# Nanobody mutants against a Campylobacteraceae Hpt domain

The target is an Hpt domain-containing protein from a Campylobacteraceae bacterium.

Target sequence: MKIDIESLAAKLGFENEEVAMLLEMFLETAHASMQALKVAIEMDDFDAIREHAHSIKGSAANLTLEPLYLAAKTLEEAAKAQQAIDYMQHYAQLEALISEISVPEVI

Starting nanobody, numbered sequentially along the chain: EVQLVESGGGLVQAGGSLRLSCVASGIDFDLNILAWYRQPPGNERDWVATIMNDLTRYADSVKGRFTVSRDNAKNTLYLQMNSLEPEDTATYYCWDFANRIWGQGTLVTVSS

This is the structural model for those sequences.
């Protein structure tokens, strides 16, 4: 997932510095949610899977990170319905999307 | 439907403390990224603090003096302001990043 910080800042109506801070905060909270999500999947804890996927979905929506939002929404909905999907594969998809985010230096 | 209402502003002497509240309605409070901004008289709006989940960040000018917190049961964002300085005089606003909405603001005046 590629982040164009100038394009995102214009979309959100913020300065590049504000968007950089928000992305740094997002990555920190997303990493914490991903660790909890992995544990929830390993324990077959559907309520916890839904909860942590919901958290990632919300943060991604706030920052208009559409690919990440959609991936988290899919996982949240599957967990809410207790669907028999490969949760670890969807976790890996989320992890890959998050790993592609980098915070460029402020001009 | 989305509404943010700030309160708790007033006149306080330098060195004093004040707690601001921002009551939210019509938002997913525990998931939304929320912030405090302030606008000093005759100046542009300045960032004060942001909260995302349990993570908080502060402007250098307020670090160690201001604390942001929230009460999800009451849909309320707080700003605890300690060791107030005249430079903290401003109208304080809460901000919801998801809906791009400001509250109406609450005036804080710090006299020397």

Every structure and outcome here is a computed prediction, untested by experiment.

## Contacts from the three CDRs

The first mutant changes binder leucine 31 to valine, leucine 55 to lysine and arginine 57 to leucine. Leu31, in CDR1, rests against target His54 and Gly58. In CDR2, Leu55 lies on target Met25, Glu28 and Thr29, while Arg57 touches Met25 and forms salt bridges with Glu24 and Glu28. Predicted affinity is sharply reduced, and no reliable binding pose emerges. Losing the salt bridges is a plausible cause, but the three mutations cannot be separated here.

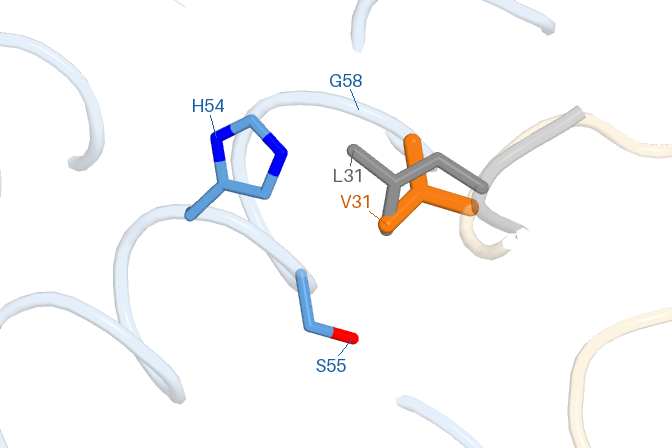
Leucine 31 to valine near target His54, Ser55 and Gly58, with the old side chain in gray, the new one in orange and target residues in blue. Each close-up shows one of several predicted models, with close polar atoms joined by dashes; only those that persist from model to model count as bonds in the text.

Next comes arginine 100 to lysine in the binder's CDR3, where the arginine leans on target Leu12. For predicted binding, this is inconsequential. The lysine only grazes target Lys11 and Leu12, which suggests that the arginine's fuller contact adds little. The starting nanobody remains the working design.

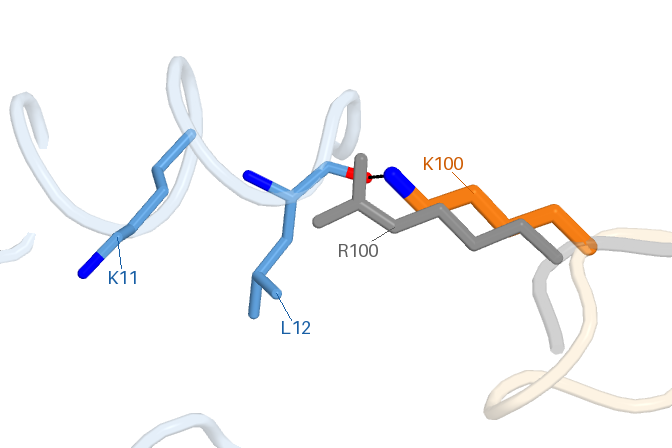
Arginine 100 to lysine beside target Lys11 and Leu12.

A CDR2 mutant combines threonine 50 to valine, asparagine 53 to threonine and leucine 55 to isoleucine. Binder Thr50 touches target Met25, Asn53 hydrogen-bonds to target Ser55, and Leu55 covers target Met25, Glu28 and Thr29. Applied to the working design, the set is binding-neutral in the prediction. Val50 reaches target Met21 as well as Met25, Ile55 keeps the leucine's partners, and Thr53 gives up the hydrogen bond, merely brushing target Thr29 and Ser59. Either each change matters little, or gains and losses cancel.

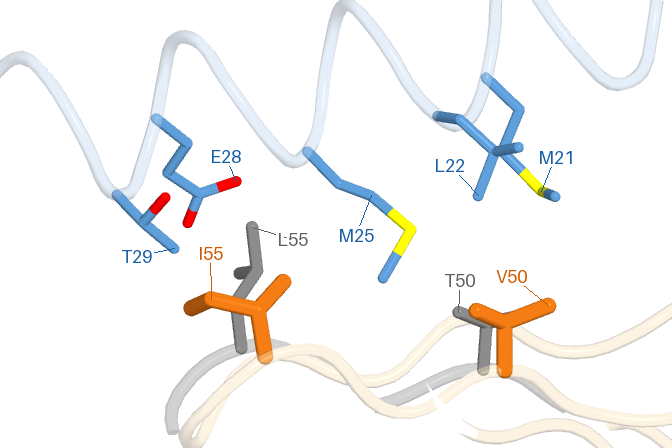
Leucine 55 to isoleucine and threonine 50 to valine, with target Met21, Leu22, Met25, Glu28 and Thr29.

Another mutant carries leucine 31 to aspartate, asparagine 32 to serine and methionine 52 to glutamine. Binder Leu31 sits on target His54 and Gly58, Asn32 skims target Asn62, and Met52 nestles against target Met25, Phe26 and Thr29. This variant shows much poorer predicted binding, with no dependable placement on the target. A polar amide may be a poor match for the greasy surface under position 52, though the CDR1 mutations could contribute.

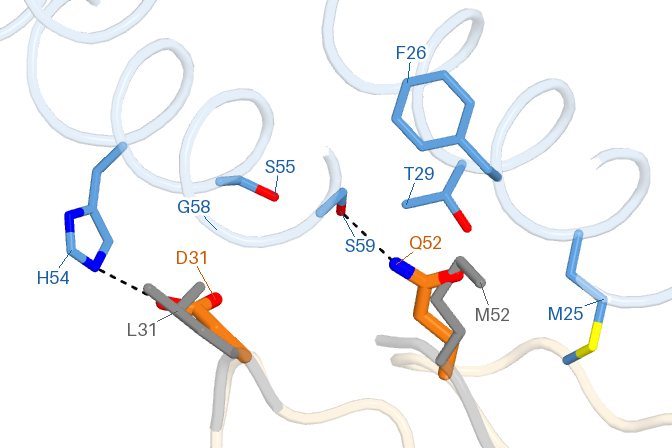
Methionine 52 to glutamine and leucine 31 to aspartate, with target Met25, Phe26, Thr29, His54, Ser55, Gly58 and Ser59.

## CDR2 and its CDR1 neighbors

Leucine 55 to lysine now appears alone, replacing the binder side chain that spans target Met25, Glu28 and Thr29. Predicted affinity is essentially unchanged. The lysine makes only glancing contact with those residues, while binder Asn53 picks up target Thr29 and binder Arg57 picks up target Met21. The leucine seems dispensable, and the first mutant's loss probably involves its changes at 31 or 57.

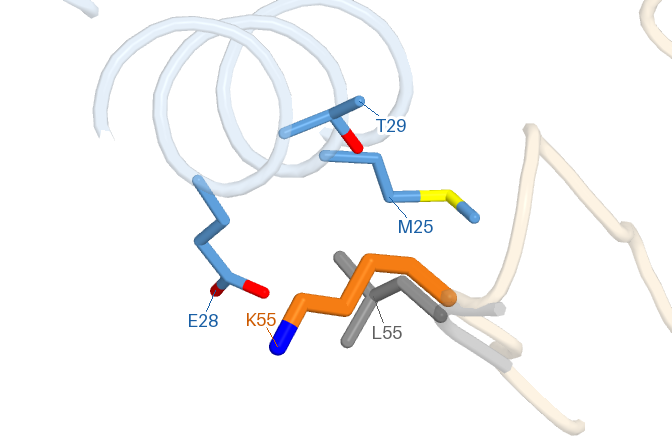
Leucine 55 to lysine beside target Met25, Glu28 and Thr29.

The next mutant joins leucine 31 to histidine, threonine 50 to asparagine and leucine 55 to glutamine. The old binder residues touch target His54 and Gly58 from position 31, Met25 from position 50, and Met25, Glu28 and Thr29 from position 55. For predicted binding, the combination is very harmful, leaving no credible pose. Since position 55 tolerates lysine, suspicion falls more on the histidine or on the polar asparagine facing target Met25.

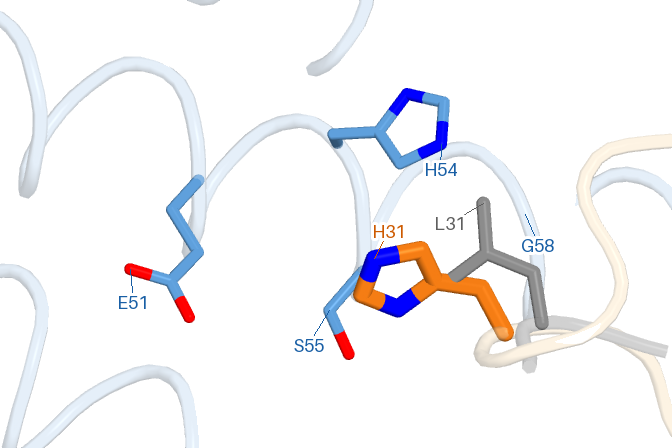
Leucine 31 to histidine near target Glu51, His54, Ser55 and Gly58.

Methionine 52 to alanine trims the binder side chain lying against target Met25, Phe26 and Thr29. Applied to the working design, it strongly disfavors binding in the model, and the nanobody finds no convincing position. This single mutation marks position 52 as a likely anchor: a methyl group presumably cannot cover the hydrophobic surface that methionine does.

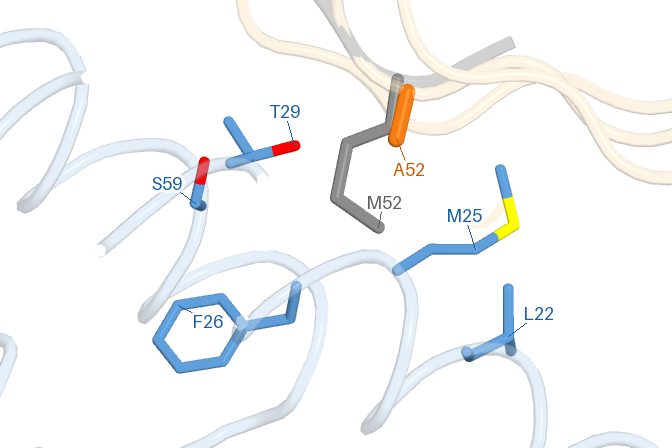
Methionine 52 to alanine, with target Leu22, Met25, Phe26, Thr29 and Ser59.

Asparagine 32 to glutamine lengthens a binder residue that only skims target Asn62. The variant shows unchanged predicted binding. The glutamine's contact is just as faint, so the extra reach apparently finds nothing useful. The working design is still the starting sequence.

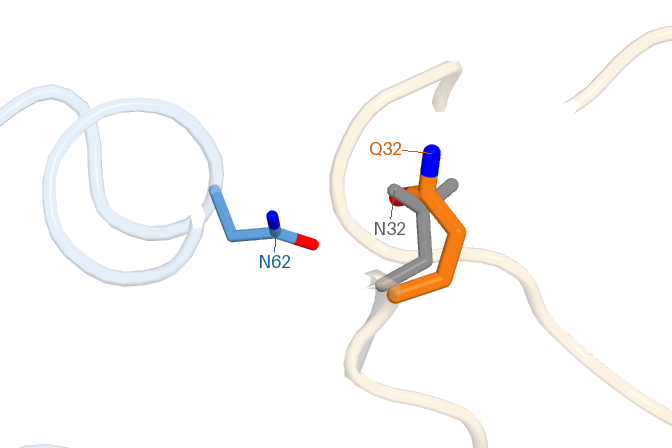
Asparagine 32 to glutamine beside target Asn62.

Leucine 55 to alanine shortens the binder side chain over target Met25, Glu28 and Thr29. Predicted affinity is improved, and this mutant becomes the working design. Ala55 retains only target Met25, while binder Asn53 gains target Thr29 and binder Arg57 gains target Met21. Those gains also occur with the neutral lysine, so they cannot fully explain the result. A small residue may let CDR2 settle more comfortably against the target helix.

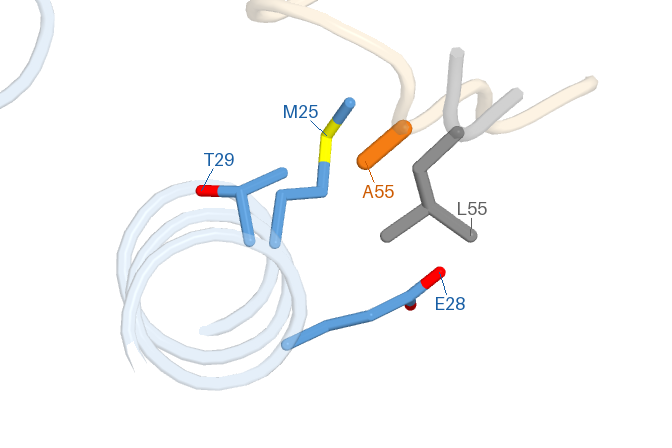
Leucine 55 to alanine beside target Met25, Glu28 and Thr29.

Methionine 52 to tryptophan enlarges a binder residue that now contacts target Leu22, Met25 and Phe26. For predicted binding, this is very harmful. The indole keeps Met25 and Phe26 and extends to target Ser59, Asn62 and Leu63. Binder Ile33, Tyr37 and Arg100 gain contacts with target Leu22, Glu18 and Phe14, respectively. In CDR1, however, Asp30 loses a hydrogen bond to target His54 and Leu31 leaves target Gly58. The large ring may be displacing CDR1 as that loop is currently built, and the methionine stays.

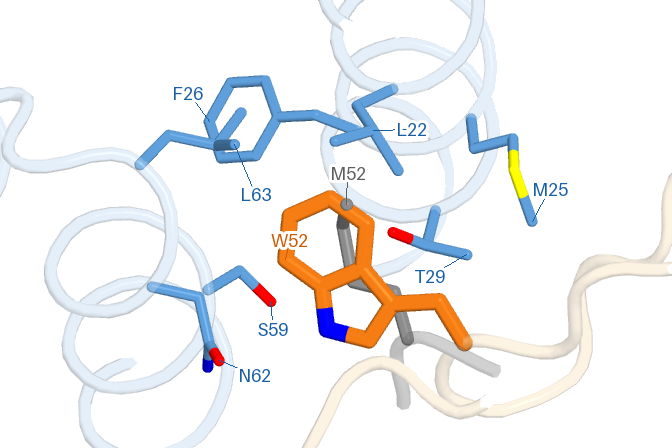
Methionine 52 to tryptophan, with target Leu22, Met25, Phe26, Thr29, Ser59, Asn62 and Leu63.

Asparagine 53 to glycine removes the binder side chain resting on target Thr29. Applied to the working design, it is predicted to be binding-neutral. The glycine hardly reaches Thr29, and the hydrogen bond between binder Asp30 and target His54 disappears. Neither contact seems essential, so that bond alone is unlikely to explain the tryptophan result.

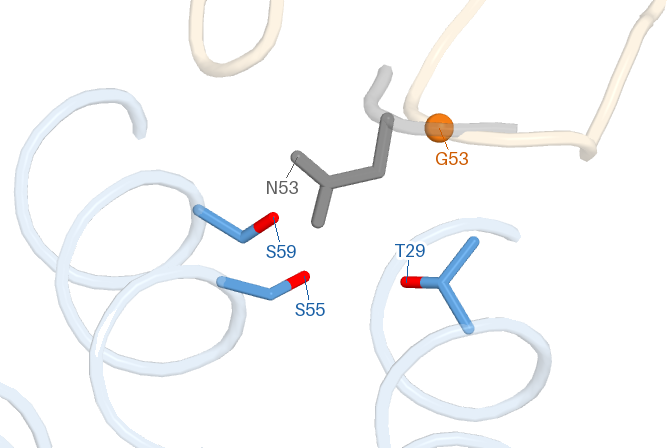
Asparagine 53 to glycine near target Thr29, Ser55 and Ser59.

Isoleucine 33 to valine alters a CDR1 residue that touches target Asn62 and Leu63 and hydrogen-bonds to Asn62 through its backbone. The variant shows about the same predicted binding. Valine loses Leu63 but keeps both interactions with Asn62, and binder Tyr37 gains a hydrogen bond to target Glu18. Shortening the side chain probably costs little because the backbone bond survives.

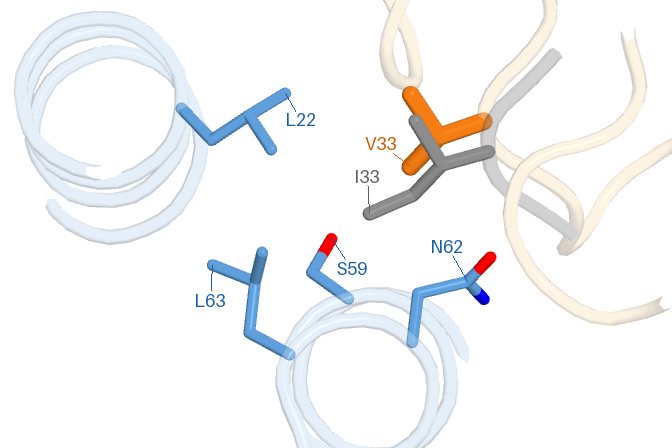
Isoleucine 33 to valine, with target Leu22, Ser59, Asn62 and Leu63.

Threonine 56 to arginine changes a CDR2 residue in marginal contact with target Met25. Predicted affinity is unchanged. The arginine is equally peripheral and forms no salt bridge with the target's glutamates, so it likely faces mostly solvent. The working design still carries only the alanine at 55.

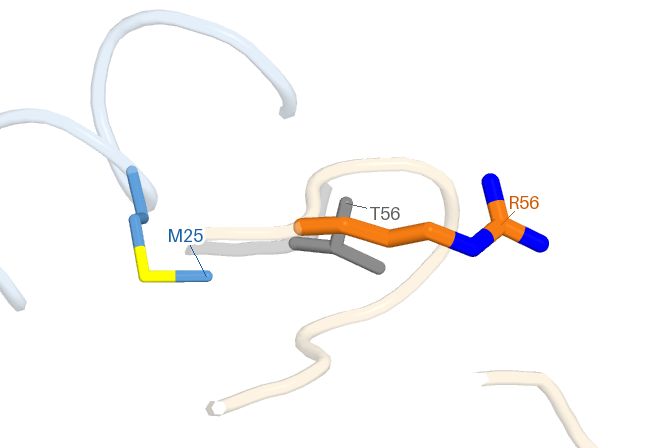
Threonine 56 to arginine beside target Met25.

## Around target Ser59 and Asn62

The next mutant has leucine 31 to phenylalanine, asparagine 53 to proline and arginine 100 to proline. Binder Leu31 touches target His54 and Gly58 and now makes a backbone hydrogen bond to target Asn62. Binder Asn53 rests on target Thr29, and Arg100 on target Leu12. For predicted binding, the set is severely harmful, and no trustworthy pose results. The prolines may distort their loops, or the phenyl ring may crowd the target, but no single mutation can be blamed.

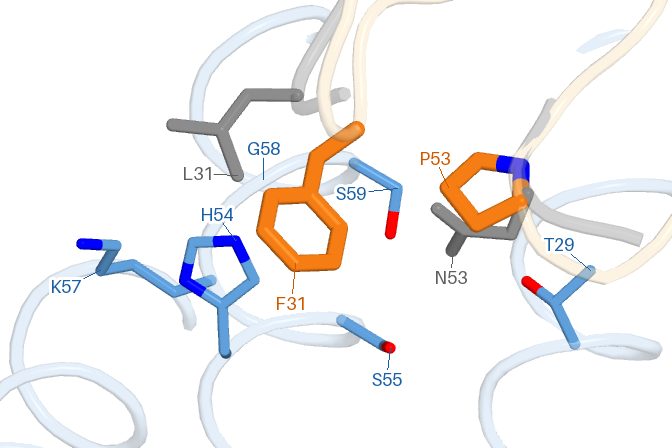
Leucine 31 to phenylalanine and asparagine 53 to proline, overlaid on the working design's pose, with target Thr29, His54, Ser55, Lys57, Gly58 and Ser59.

Asparagine 32 to threonine revisits the binder's faint contact with target Asn62. Applied to the working design, it is binding-neutral in the model. Threonine, like glutamine, only brushes Asn62, suggesting that one polar side chain serves about as well as another here.

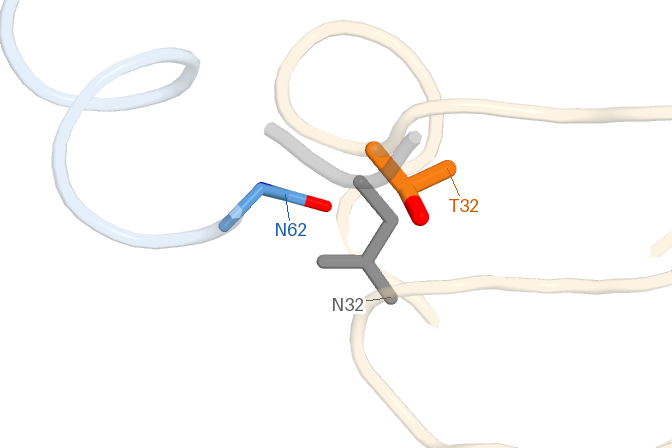
Asparagine 32 to threonine beside target Asn62.

Asparagine 32 to proline puts a ring at that same lightly engaged binder position next to target Asn62. The variant shows better predicted binding and becomes the working design. Pro32 sits against target Gly58, Ser59 and Asn62, while binder Ala55 gains target Glu28 and binder Phe97 gains Asn62. Binder Leu31 loses its contacts with target His54 and Gly58 and its backbone bond to Asn62. Proline restricts the backbone and may hold CDR1 in a shape that fits the small glycine and serine side of this helix.

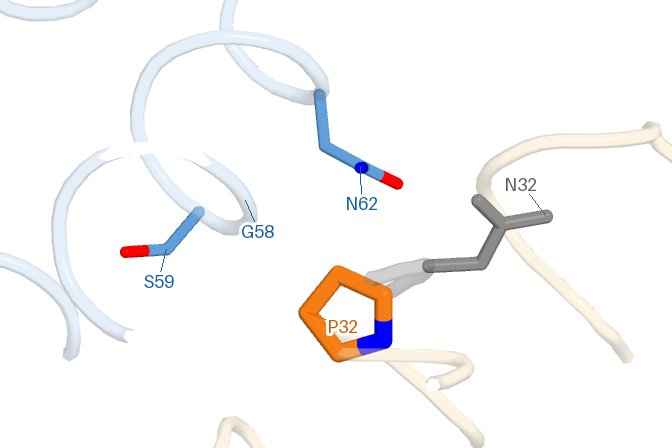
Asparagine 32 to proline, with target Gly58, Ser59 and Asn62.

Another mutant combines leucine 31 to aspartate, methionine 52 to tryptophan and alanine 98 to valine. Binder Leu31 now has no steady target contact, Met52 touches target Leu22, Met25, Phe26, Thr29 and Ser59, and Ala98 in CDR3 grazes target Asn62. Predicted affinity is improved, and all three mutations enter the working design.

Asp31 hydrogen-bonds to the side chain and backbone of target Ser59, and reaches target Asn62 through both its own side chain and its backbone. Trp52 keeps the methionine's partners except Thr29 and adds target Leu63, while Val98 remains marginal. Binder Tyr37 hydrogen-bonds to target Glu18, Thr50 gains target Met21, and Phe97 gains Glu18. Meanwhile, binder Pro32 releases target Gly58 and Asn62, and Ile33 no longer nestles against Asn62.

Both Asp31 and Trp52 appeared earlier in mutants predicted to bind far worse. Pro32 may have rearranged CDR1 so that the aspartate finds polar partners and the indole has room, although no mutant isolates their contributions in this setting.

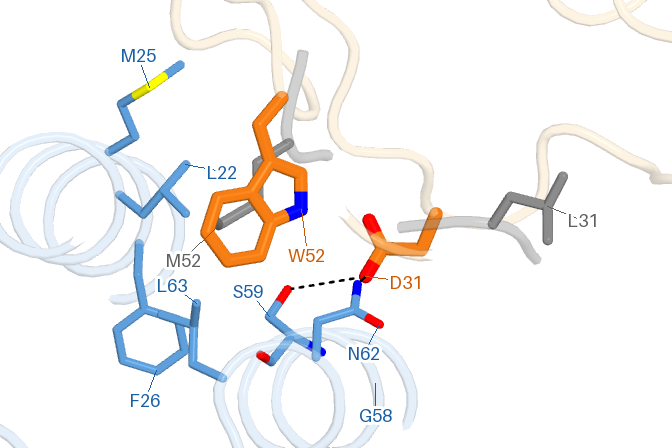
Methionine 52 to tryptophan and leucine 31 to aspartate, with target Leu22, Met25, Phe26, Gly58, Ser59, Asn62 and Leu63.

## The interface as a whole

The best design carries Asp31, Pro32, Trp52, Ala55 and Val98. It is predicted to bind far better than the starting nanobody, with a confidently modelled interface.

Final sequence: EVQLVESGGGLVQAGGSLRLSCVASGIDFDDPILAWYRQPPGNERDWVATIWNDATRYADSVKGRFTVSRDNAKNTLYLQMNSLEPEDTATYYCWDFVNRIWGQGTLVTVSS

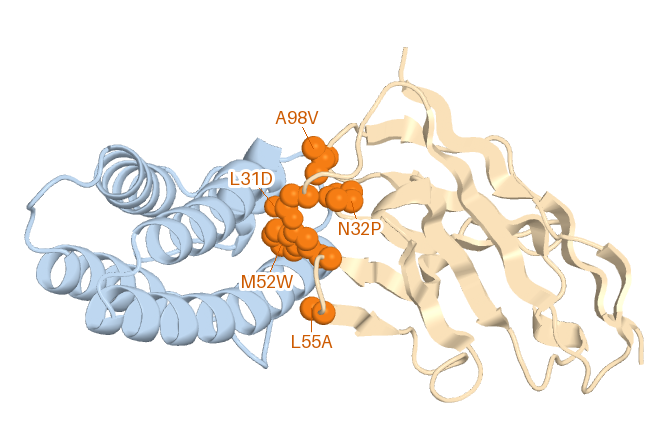
The final complex, with the target in pale blue, the binder in pale orange and side chains that differ from the start as orange spheres.

The predictions favor a binder that covers the target's hydrophobic surface at Met21, Leu22, Met25, Phe26 and Leu63. Binder position 52 appears central and needs a substantial nonpolar side chain: methionine serves, and tryptophan is favored only in the company of Asp31, Pro32 and Val98. Binder Trp47 and Thr50 cover target Met21, Thr50 also meets Met25, and Phe97 spans target Phe14, Glu18, Met21 and Leu22.

Around that surface, the modelled interface pairs polar groups. Binder Asp31 bonds to target Ser59 and Asn62, Tyr37 to target Glu18, and Arg100 to the backbone of target Leu12, while Arg57 forms a salt bridge with target Glu28. The predictions prefer proline at binder position 32 and a small alanine at 55, and are indifferent to the single mutations tried at 33, 53, 56 and 100.

They argue against shrinking position 52 to alanine or installing tryptophan there with the original CDR1. With less certainty, because these occur only in combinations, they also discourage polar amides at 50 and 52, loss of Arg57, prolines at 53 and 100, and replacing Leu31 before Pro32 is in place.